# A Nanobody on a TRAM Domain: Side-Chain Chemistry at a Mixed Surface

How does a small antibody domain hold a surface that is part greasy, part charged and part bare backbone? Hydrophobic patches reward snug nonpolar contact, charged side chains call for opposite charges, and exposed backbone offers hydrogen bonds to any partner that can reach it. A binder here must meet all three demands at once.

The target is a TRAM domain-containing protein from Candidatus Hadarchaeia; TRAM domains are commonly associated with RNA binding. The binder is a nanobody, a single antibody domain that usually makes contact through three variable loops, CDR1 to CDR3, carried on a framework. Every structure and every outcome below was computed; nothing was measured at the bench.

Target sequence: MKKISEYPGLKVYSDKAKYVGTVDDVLIDDKAGVIVGLAFGRREGKILSIPYKGVMAIGDIVLVRTRKPEGAE

Starting nanobody sequence: QVQLQESGGGLVQAGGSLRLSCAASGNVSSNTLIGWYRQAPGKEREFVAGISERTILYADSVKGRFTISRDNAKNTVYLQMNSLKPEDTAVYYCAALDLDTEDTYWGQGTQVTVSS

Structure prediction before any mutation:
Amino acid sequence: MKKISEYPGLKVYSDKAKYVGTVDDVLIDDKAGVIVGLAFGRREGKILSIPYKGVMAIGDIVLVRTRKPEGAE
Amino acid sequence: QVQLQESGGGLVQAGGSLRLSCAASGNVSSNTLIGWYRQAPGKEREFVAGISERTILYADSVKGRFTISRDNAKNTVYLQMNSLKPEDTAVYYCAALDLDTEDTYWGQGTQVTVSS
Repeated sequence: MKKISEYPGLKVYSDKAKYVGTVDDVLIDDKAGVIVGLAFGRREGKILSIPYKGVMAIGDIVLVRTRKPEGAE
Repeated sequence: QVQLQESGGGLVQAGGSLRLSCAASGNVSSNTLIGWYRQAPGKEREFVAGISERTILYADSVKGRFTISRDNAKNTVYLQMNSLKPEDTAVYYCAALDLDTEDTYWGQGTQVTVSS
């Protein structure tokens, strides 16, 4: 179990060992009370993030599935 | 510069076991995750397991069957693979992820073949 305050600063790597970014915030759906994403910055007013369903594992790093596994190859 | 050398691959029947070794040399920082990745023919490389000073991570597909460990005296990381299945057949790569620099270092790979 991990506190939300422990997420900022975690390095994000893809399942191909590529560095993706460093978490700076956690995105929640406040009506459903669930985490929906991890943010790692803003660009031109848009939040740069990954969907939480793409997270494979969390420890010292956040391991994420590449976008490719979401659908067709 | 970090150098990695895998060993321990081979041919094994389904249900069997193998232990892979990853010997690390060079300037391996204390904030480094050493992990195992695998690539089956025609597939993309995928994460298997990783170990750092603070944590151990497993892919869901190997939890309960594979165990990662480290011997600091030998600067070597091991992957004990039990209850092997044909779908575990792949080239297994060791990687070192330097969490301070974001650099990644790869070994050459070792073949694991699981026959049914």

Residues are numbered sequentially along each chain, not by an antibody scheme. The target patch combines nonpolar residues (A17, M56, A57, I58, I61, L63), the aromatics Y13 and Y19, the basic K11, K16 and K18, and the acidic D15 and D60. Each mutant was compared with the working design, meaning the best one so far.

1. The first mutant carried L97→Y in CDR3, exchanging an aliphatic side chain for a larger aromatic one with a hydroxyl. It ranked worse than the starting nanobody, which stayed the working design. Neither version could be placed on the target with confidence, so the contacts offer no explanation.

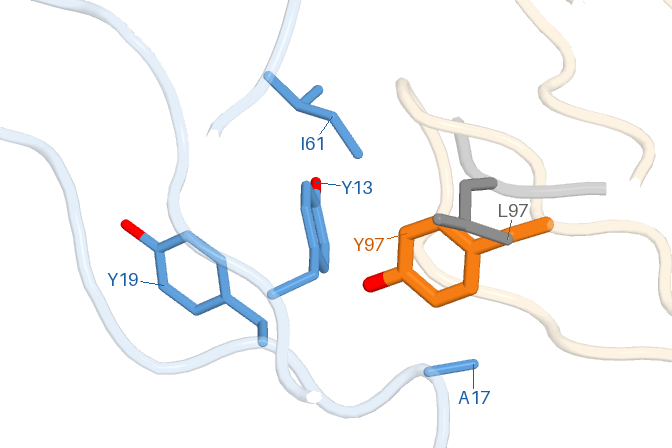
Close-up of L97→Y, with the old side chain in gray, the new one in orange, and target residues Y13, A17, Y19 and I61 in blue. Each close-up shows one of several predicted models, with close polar atoms joined by dashes; the text counts only contacts that most of the models share.

2. The next change was L57→Y in CDR2. This mutant was predicted to bind better, and Y57 was carried forward. Leucine had no reliable modelled contacts here, whereas the tyrosine lay against the target's A57, G59 and I61, and its side chain hydrogen-bonded to the backbone of D60 and I61. A likely reason is that tyrosine pairs a broad nonpolar ring with a polar hydroxyl, which suits a greasy patch beside exposed backbone.

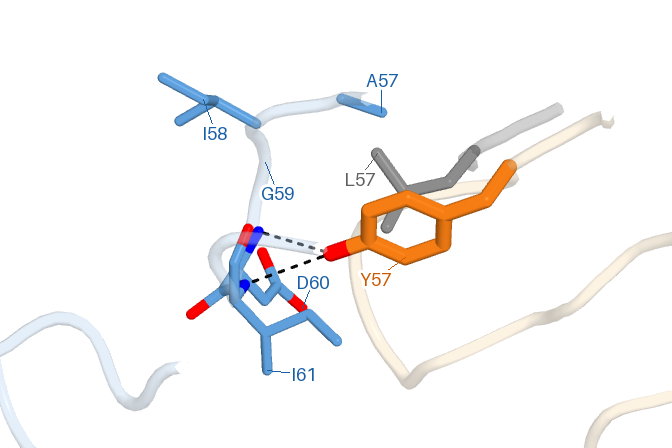
Close-up of L57→Y beside target residues A57, I58, G59, D60 and I61.

3. Three changes came together: S52→D and R54→Y in CDR2, and L97→M in CDR3. The mutant ranked much worse and was set aside. In the working design, S52 hydrogen-bonded to the target's D60, R54 touched D60 and bonded to it through its own backbone, and L97 rested on Y13. None of these contacts could be modelled reliably afterwards. Adding an acid and removing a base near the acidic D60 probably hurt, but the three changes cannot be separated.

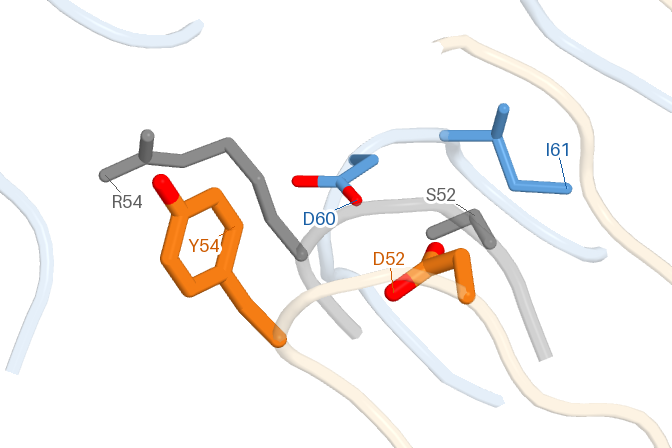
Close-up of S52→D and R54→Y near target residues D60 and I61.

4. V28→I, in CDR1, added one methylene group to an aliphatic side chain. Predicted binding was essentially unchanged, and V28 was kept. Neither residue made a lasting contact with the target, which fits the flat result.

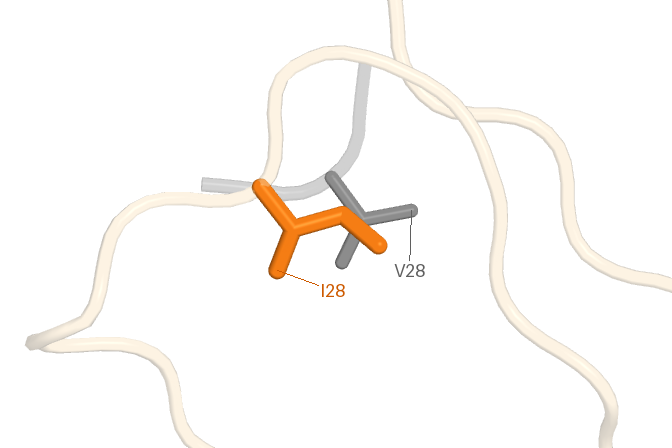
Close-up of V28→I, with no target residue near enough to be drawn.

5. Position 57 was revisited with Y57→D. Predicted binding was weaker, so the working design kept its tyrosine. Y57's contacts with A57, G59 and I61, and its hydrogen bonds to the backbone of D60 and I61, had no dependable replacement. Aspartate is small and charged, and presumably could not stand in for an aromatic ring against this nonpolar patch.

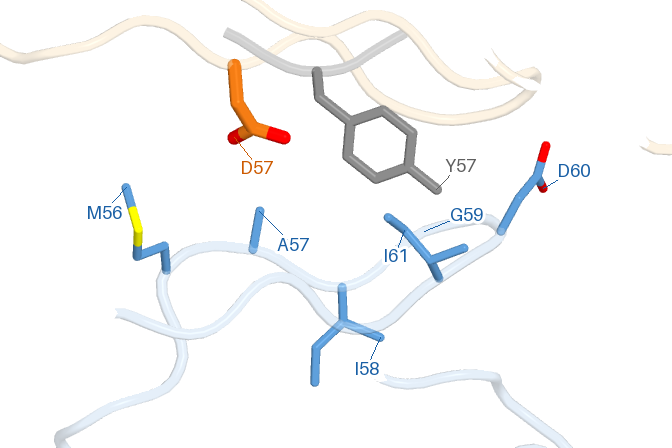
Close-up of Y57→D beside target residues M56, A57, I58, G59, D60 and I61.

6. L99→I in CDR3 swapped one aliphatic side chain for another of the same size. The mutant ranked level with the working design, which was left as it was. Isoleucine kept the contact with I61 and the hydrogen bond from its own backbone to K11, but lost Y13. Elsewhere, the binder's D100 gained a backbone hydrogen bond to K11, while R54 lost its contact with D60. The near-identical size and polarity of the two side chains may explain the small effect.

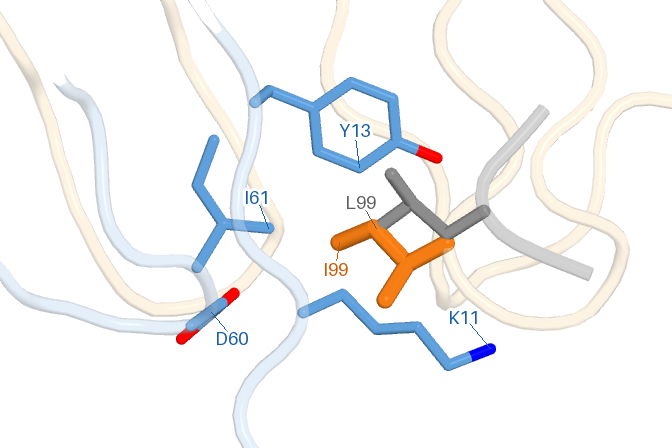
Close-up of L99→I near target residues K11, Y13, D60 and I61.

7. T55→G in CDR2 removed a side chain altogether. The modelled interface neither improved nor deteriorated appreciably, and T55 was retained. Threonine had rested on G59 and hydrogen-bonded to D60; glycine kept only a marginal contact with D60. The binder's Y57 gained a hydrogen bond to D60 in this model, which may have made up for the loss.

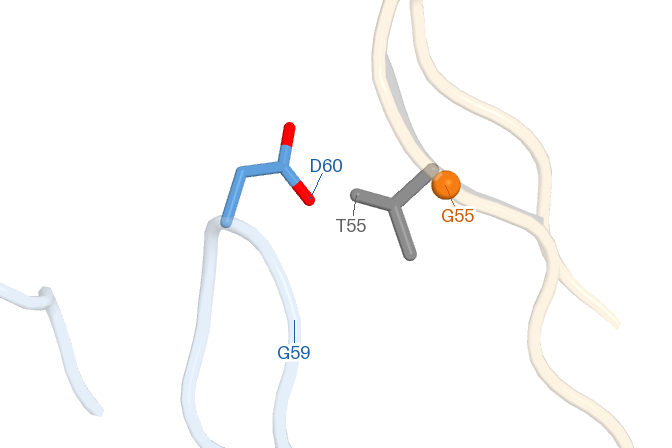
Close-up of T55→G near target residues G59 and D60.

8. Y57→W tested a larger aromatic in CDR2. This change was expected to reduce affinity, and Y57 stayed. Tryptophan still covered A57, G59 and I61, but the side-chain hydrogen bonds to the backbone of D60 and I61 were gone. With the nonpolar contacts intact, the missing hydroxyl is the likeliest cause.

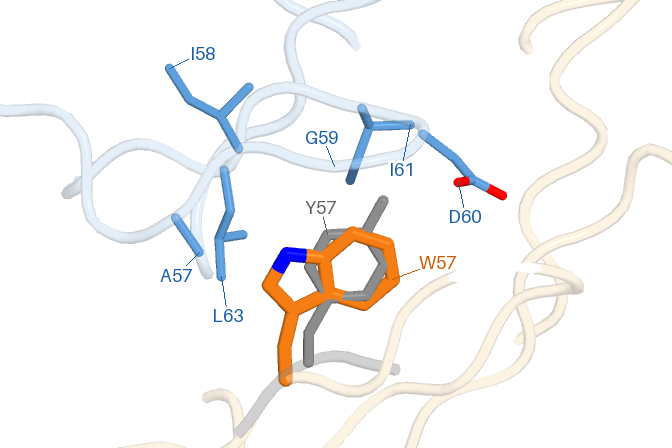
Close-up of Y57→W beside target residues A57, I58, G59, D60, I61 and L63.

9. E53→R, also in CDR2, reversed a charge. The mutant ranked better, and R53 joined the working design. E53 had made only a glancing contact with D60; R53 formed a hydrogen bond to D60 through its own backbone. R54's contact with D60 and T55's hydrogen bond to it were both lost in this model. Replacing a negative charge with a positive one near an acidic residue plausibly outweighed those losses.

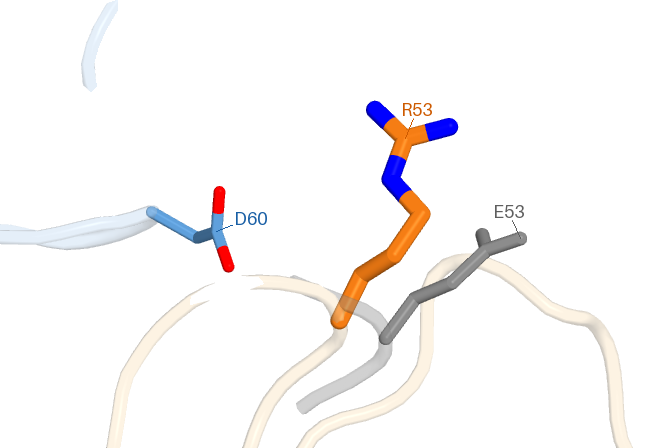
Close-up of E53→R near target residue D60.

10. T104→S in CDR3 trimmed away a methyl group. The modelled interface deteriorated, and the threonine was kept. T104's light contact with the target's A17 disappeared, although the binder's Y57 gained one with A57. Losing a small nonpolar group beside an alanine may account for the result.

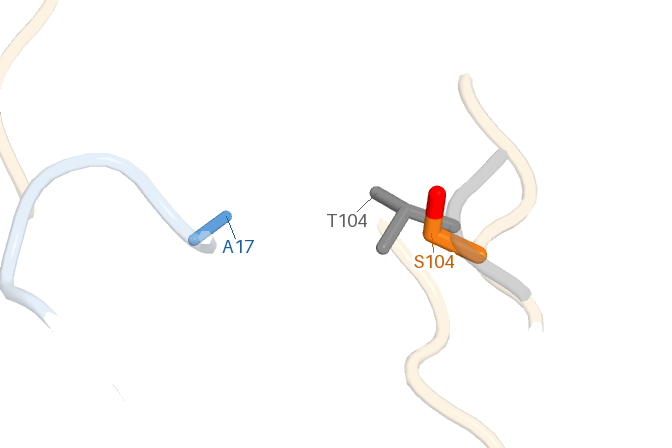
Close-up of T104→S near target residue A17.

11. L33→W in CDR1 put a bulky aromatic in place of leucine. It was predicted to bind worse, and L33 remained. Both side chains rested on I61. With tryptophan present, the binder's Y57 gained contacts with A57 and L63 and a side-chain hydrogen bond to the backbone of G59, losing only its packing against G59. These contacts do not explain the poorer rank.

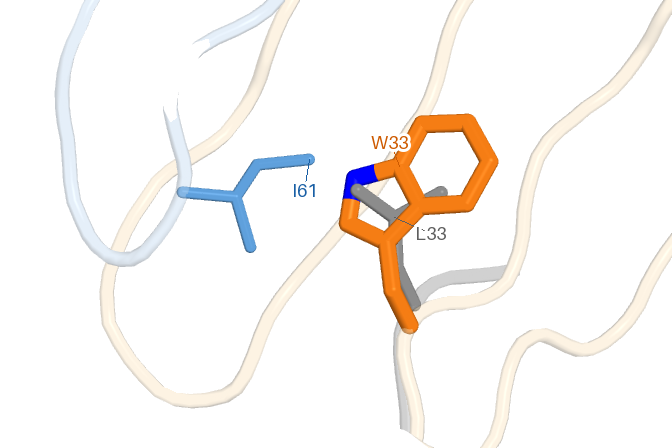
Close-up of L33→W near target residue I61.

12. This mutant combined S52→V and A59→Y in CDR2 with L97→N in CDR3. It ranked far below the working design, and none of the changes was kept. V52 lost the serine's hydrogen bond to D60, Y59 gained a contact with M56, and N97 held on to Y13 and A17 while adding a side-chain hydrogen bond to the backbone of A17. Around D60, R54 lost its salt bridge and R53 its backbone hydrogen bond. Valine's inability to hydrogen-bond through its side chain may have contributed, though no single change can be blamed.

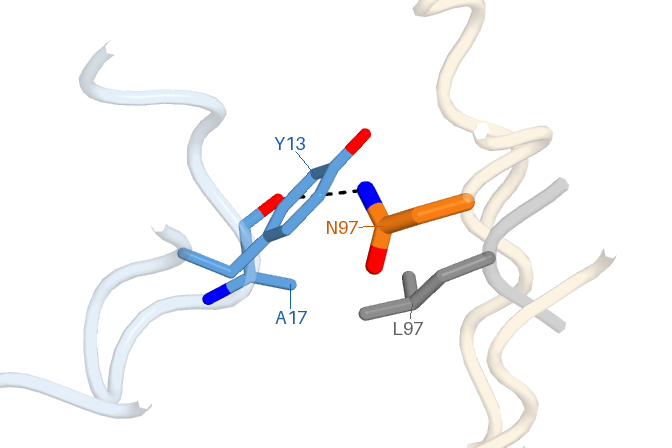
Close-up of L97→N near target residues Y13 and A17.

13. L97→I in CDR3 was then tried alone. Predicted binding was much weaker, and L97 was retained. Isoleucine kept Y13 but lost A17, and two framework contacts with K16 vanished: one from Y37, the other a hydrogen bond from the backbone of R45. Because leucine and isoleucine match in size and polarity, simple chemistry does not account for so large a drop.

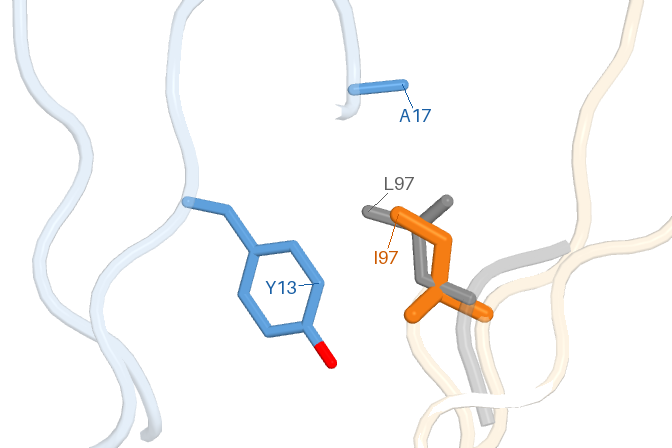
Close-up of L97→I near target residues Y13 and A17.

14. Here T55→D in CDR2 accompanied L97→I and L99→A in CDR3. The mutant ranked better, and all three changes entered the working design. I97 now touched Y13, A17, K18 and Y19. A99 met K11, Y13 and Y19, giving up the backbone hydrogen bond to K11 and the contact with I61. D55 kept its predecessor's contact with G59 and side-chain hydrogen bond to the backbone of D60, despite having a like charge nearby. The smaller alanine may have given I97 room to settle, but the gain belongs to the set: L97→I had fared badly alone, and the other two were not tested singly.

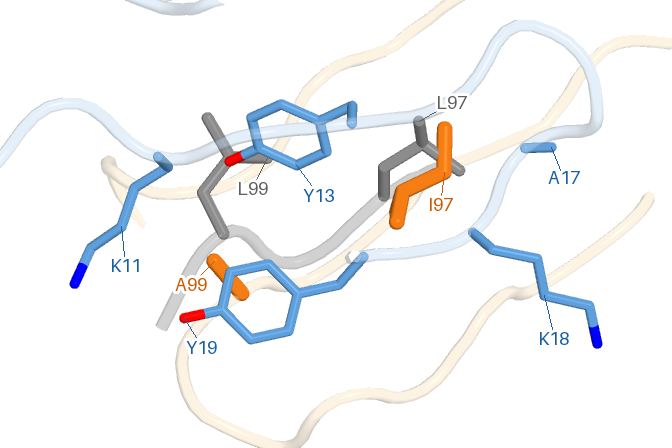
Close-up of L97→I and L99→A, with the old binder laid onto the new pose, near target residues K11, Y13, A17, K18 and Y19.

15. V28→I and L33→W in CDR1 were joined by T104→S in CDR3. The combination ranked worse, leaving the working design untouched. W33 reached Y13, I61 and L63, where L33 had met only Y13. S104 kept its side-chain hydrogen bond to the backbone of A17 but lost its packing there. N31's backbone hydrogen bond to Y13 and E44's salt bridge with K16 also disappeared. Losing that pairing of opposite charges may have mattered, but the changes' separate effects remain unresolved.

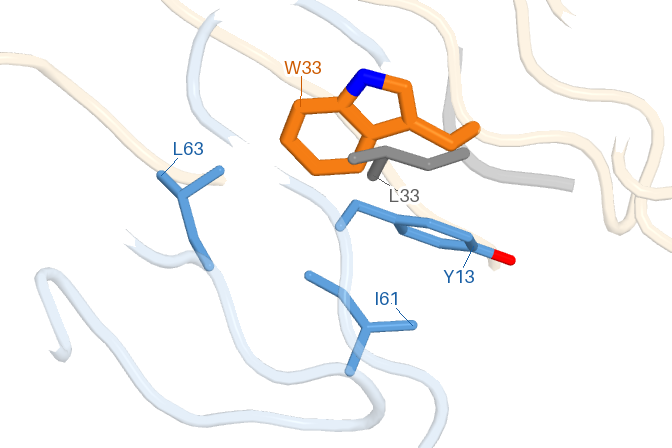
Close-up of L33→W near target residues Y13, I61 and L63.

16. The last mutant combined L33→I in CDR1 with R53→F and D55→Y in CDR2. It was predicted to bind much worse, and the working design stood. I33 lost Y13 and only grazed D60 and I61, while F53 made no lasting contact. Y55 stayed near G59 and D60 and hydrogen-bonded to K2, but no longer to the backbone of D60. R54 also lost its backbone hydrogen bond to D60. Removing R53's positive charge near that acid probably did not help, though the three effects are entangled.

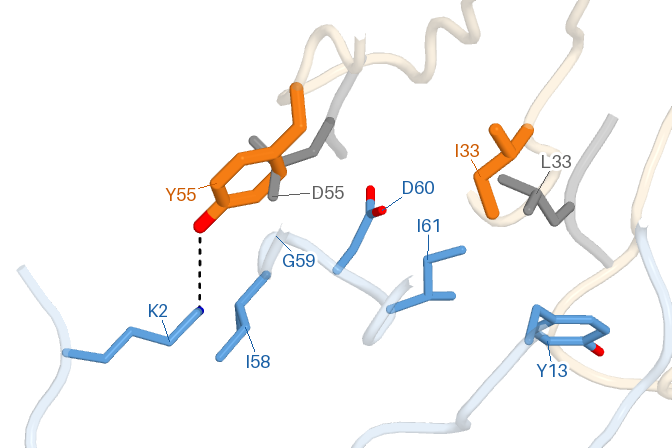
Close-up of L33→I and D55→Y near target residues K2, Y13, I58, G59, D60 and I61.

The best design overall was therefore the mutant from trial 14, which carries E53→R, T55→D, L57→Y, L97→I and L99→A. It ranked far better than the starting nanobody, and its modelled interface is held with moderate confidence.

Final nanobody sequence: QVQLQESGGGLVQAGGSLRLSCAASGNVSSNTLIGWYRQAPGKEREFVAGISRRDIYYADSVKGRFTISRDNAKNTVYLQMNSLKPEDTAVYYCAAIDADTEDTYWGQGTQVTVSS

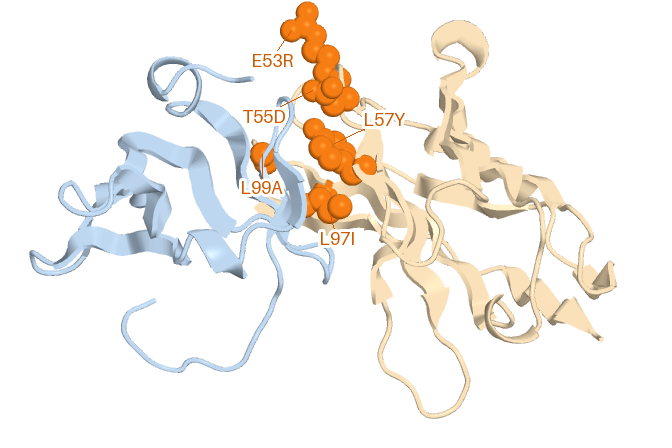
The whole final complex, with the target in pale blue, the binder in pale orange, and the side chains that differ from the start shown as orange spheres.

What does this target want from a binder? The predictions favor tyrosine at position 57 most clearly: its ring covers A57, G59 and I61 while its hydroxyl serves nearby backbone. Leucine, aspartate and tryptophan all ranked lower there.

Around the target's D60, they favor hydrogen-bonding and basic side chains: serine at 52, arginine at 54, and arginine rather than glutamate at 53. Support for 52 and 54 comes only from combined changes. Aspartate at 55 belongs to the best design and bonds to the backbone of D60, but its own contribution is unknown, so it is no general license for acids here.

In CDR3, small or medium nonpolar side chains at 97 and 99 suit Y13, A17 and Y19, but the two positions are best chosen together. Isoleucine at 97 did poorly alone and well alongside alanine at 99 and aspartate at 55. Threonine at 104 is preferred over serine, and leucine at 33 over tryptophan; isoleucine at 33 appeared only in a poor combination. Position 28 seems indifferent to the swap of valine for isoleucine. The framework contributes too, notably through E44's salt bridge with K16.

The predictions advise against placing extra bulk at 33, giving up the tyrosine at 57, or stripping positive charge and hydrogen bonds from around D60. They also warn that a larger side chain or a longer list of contacts does not by itself make a better binder.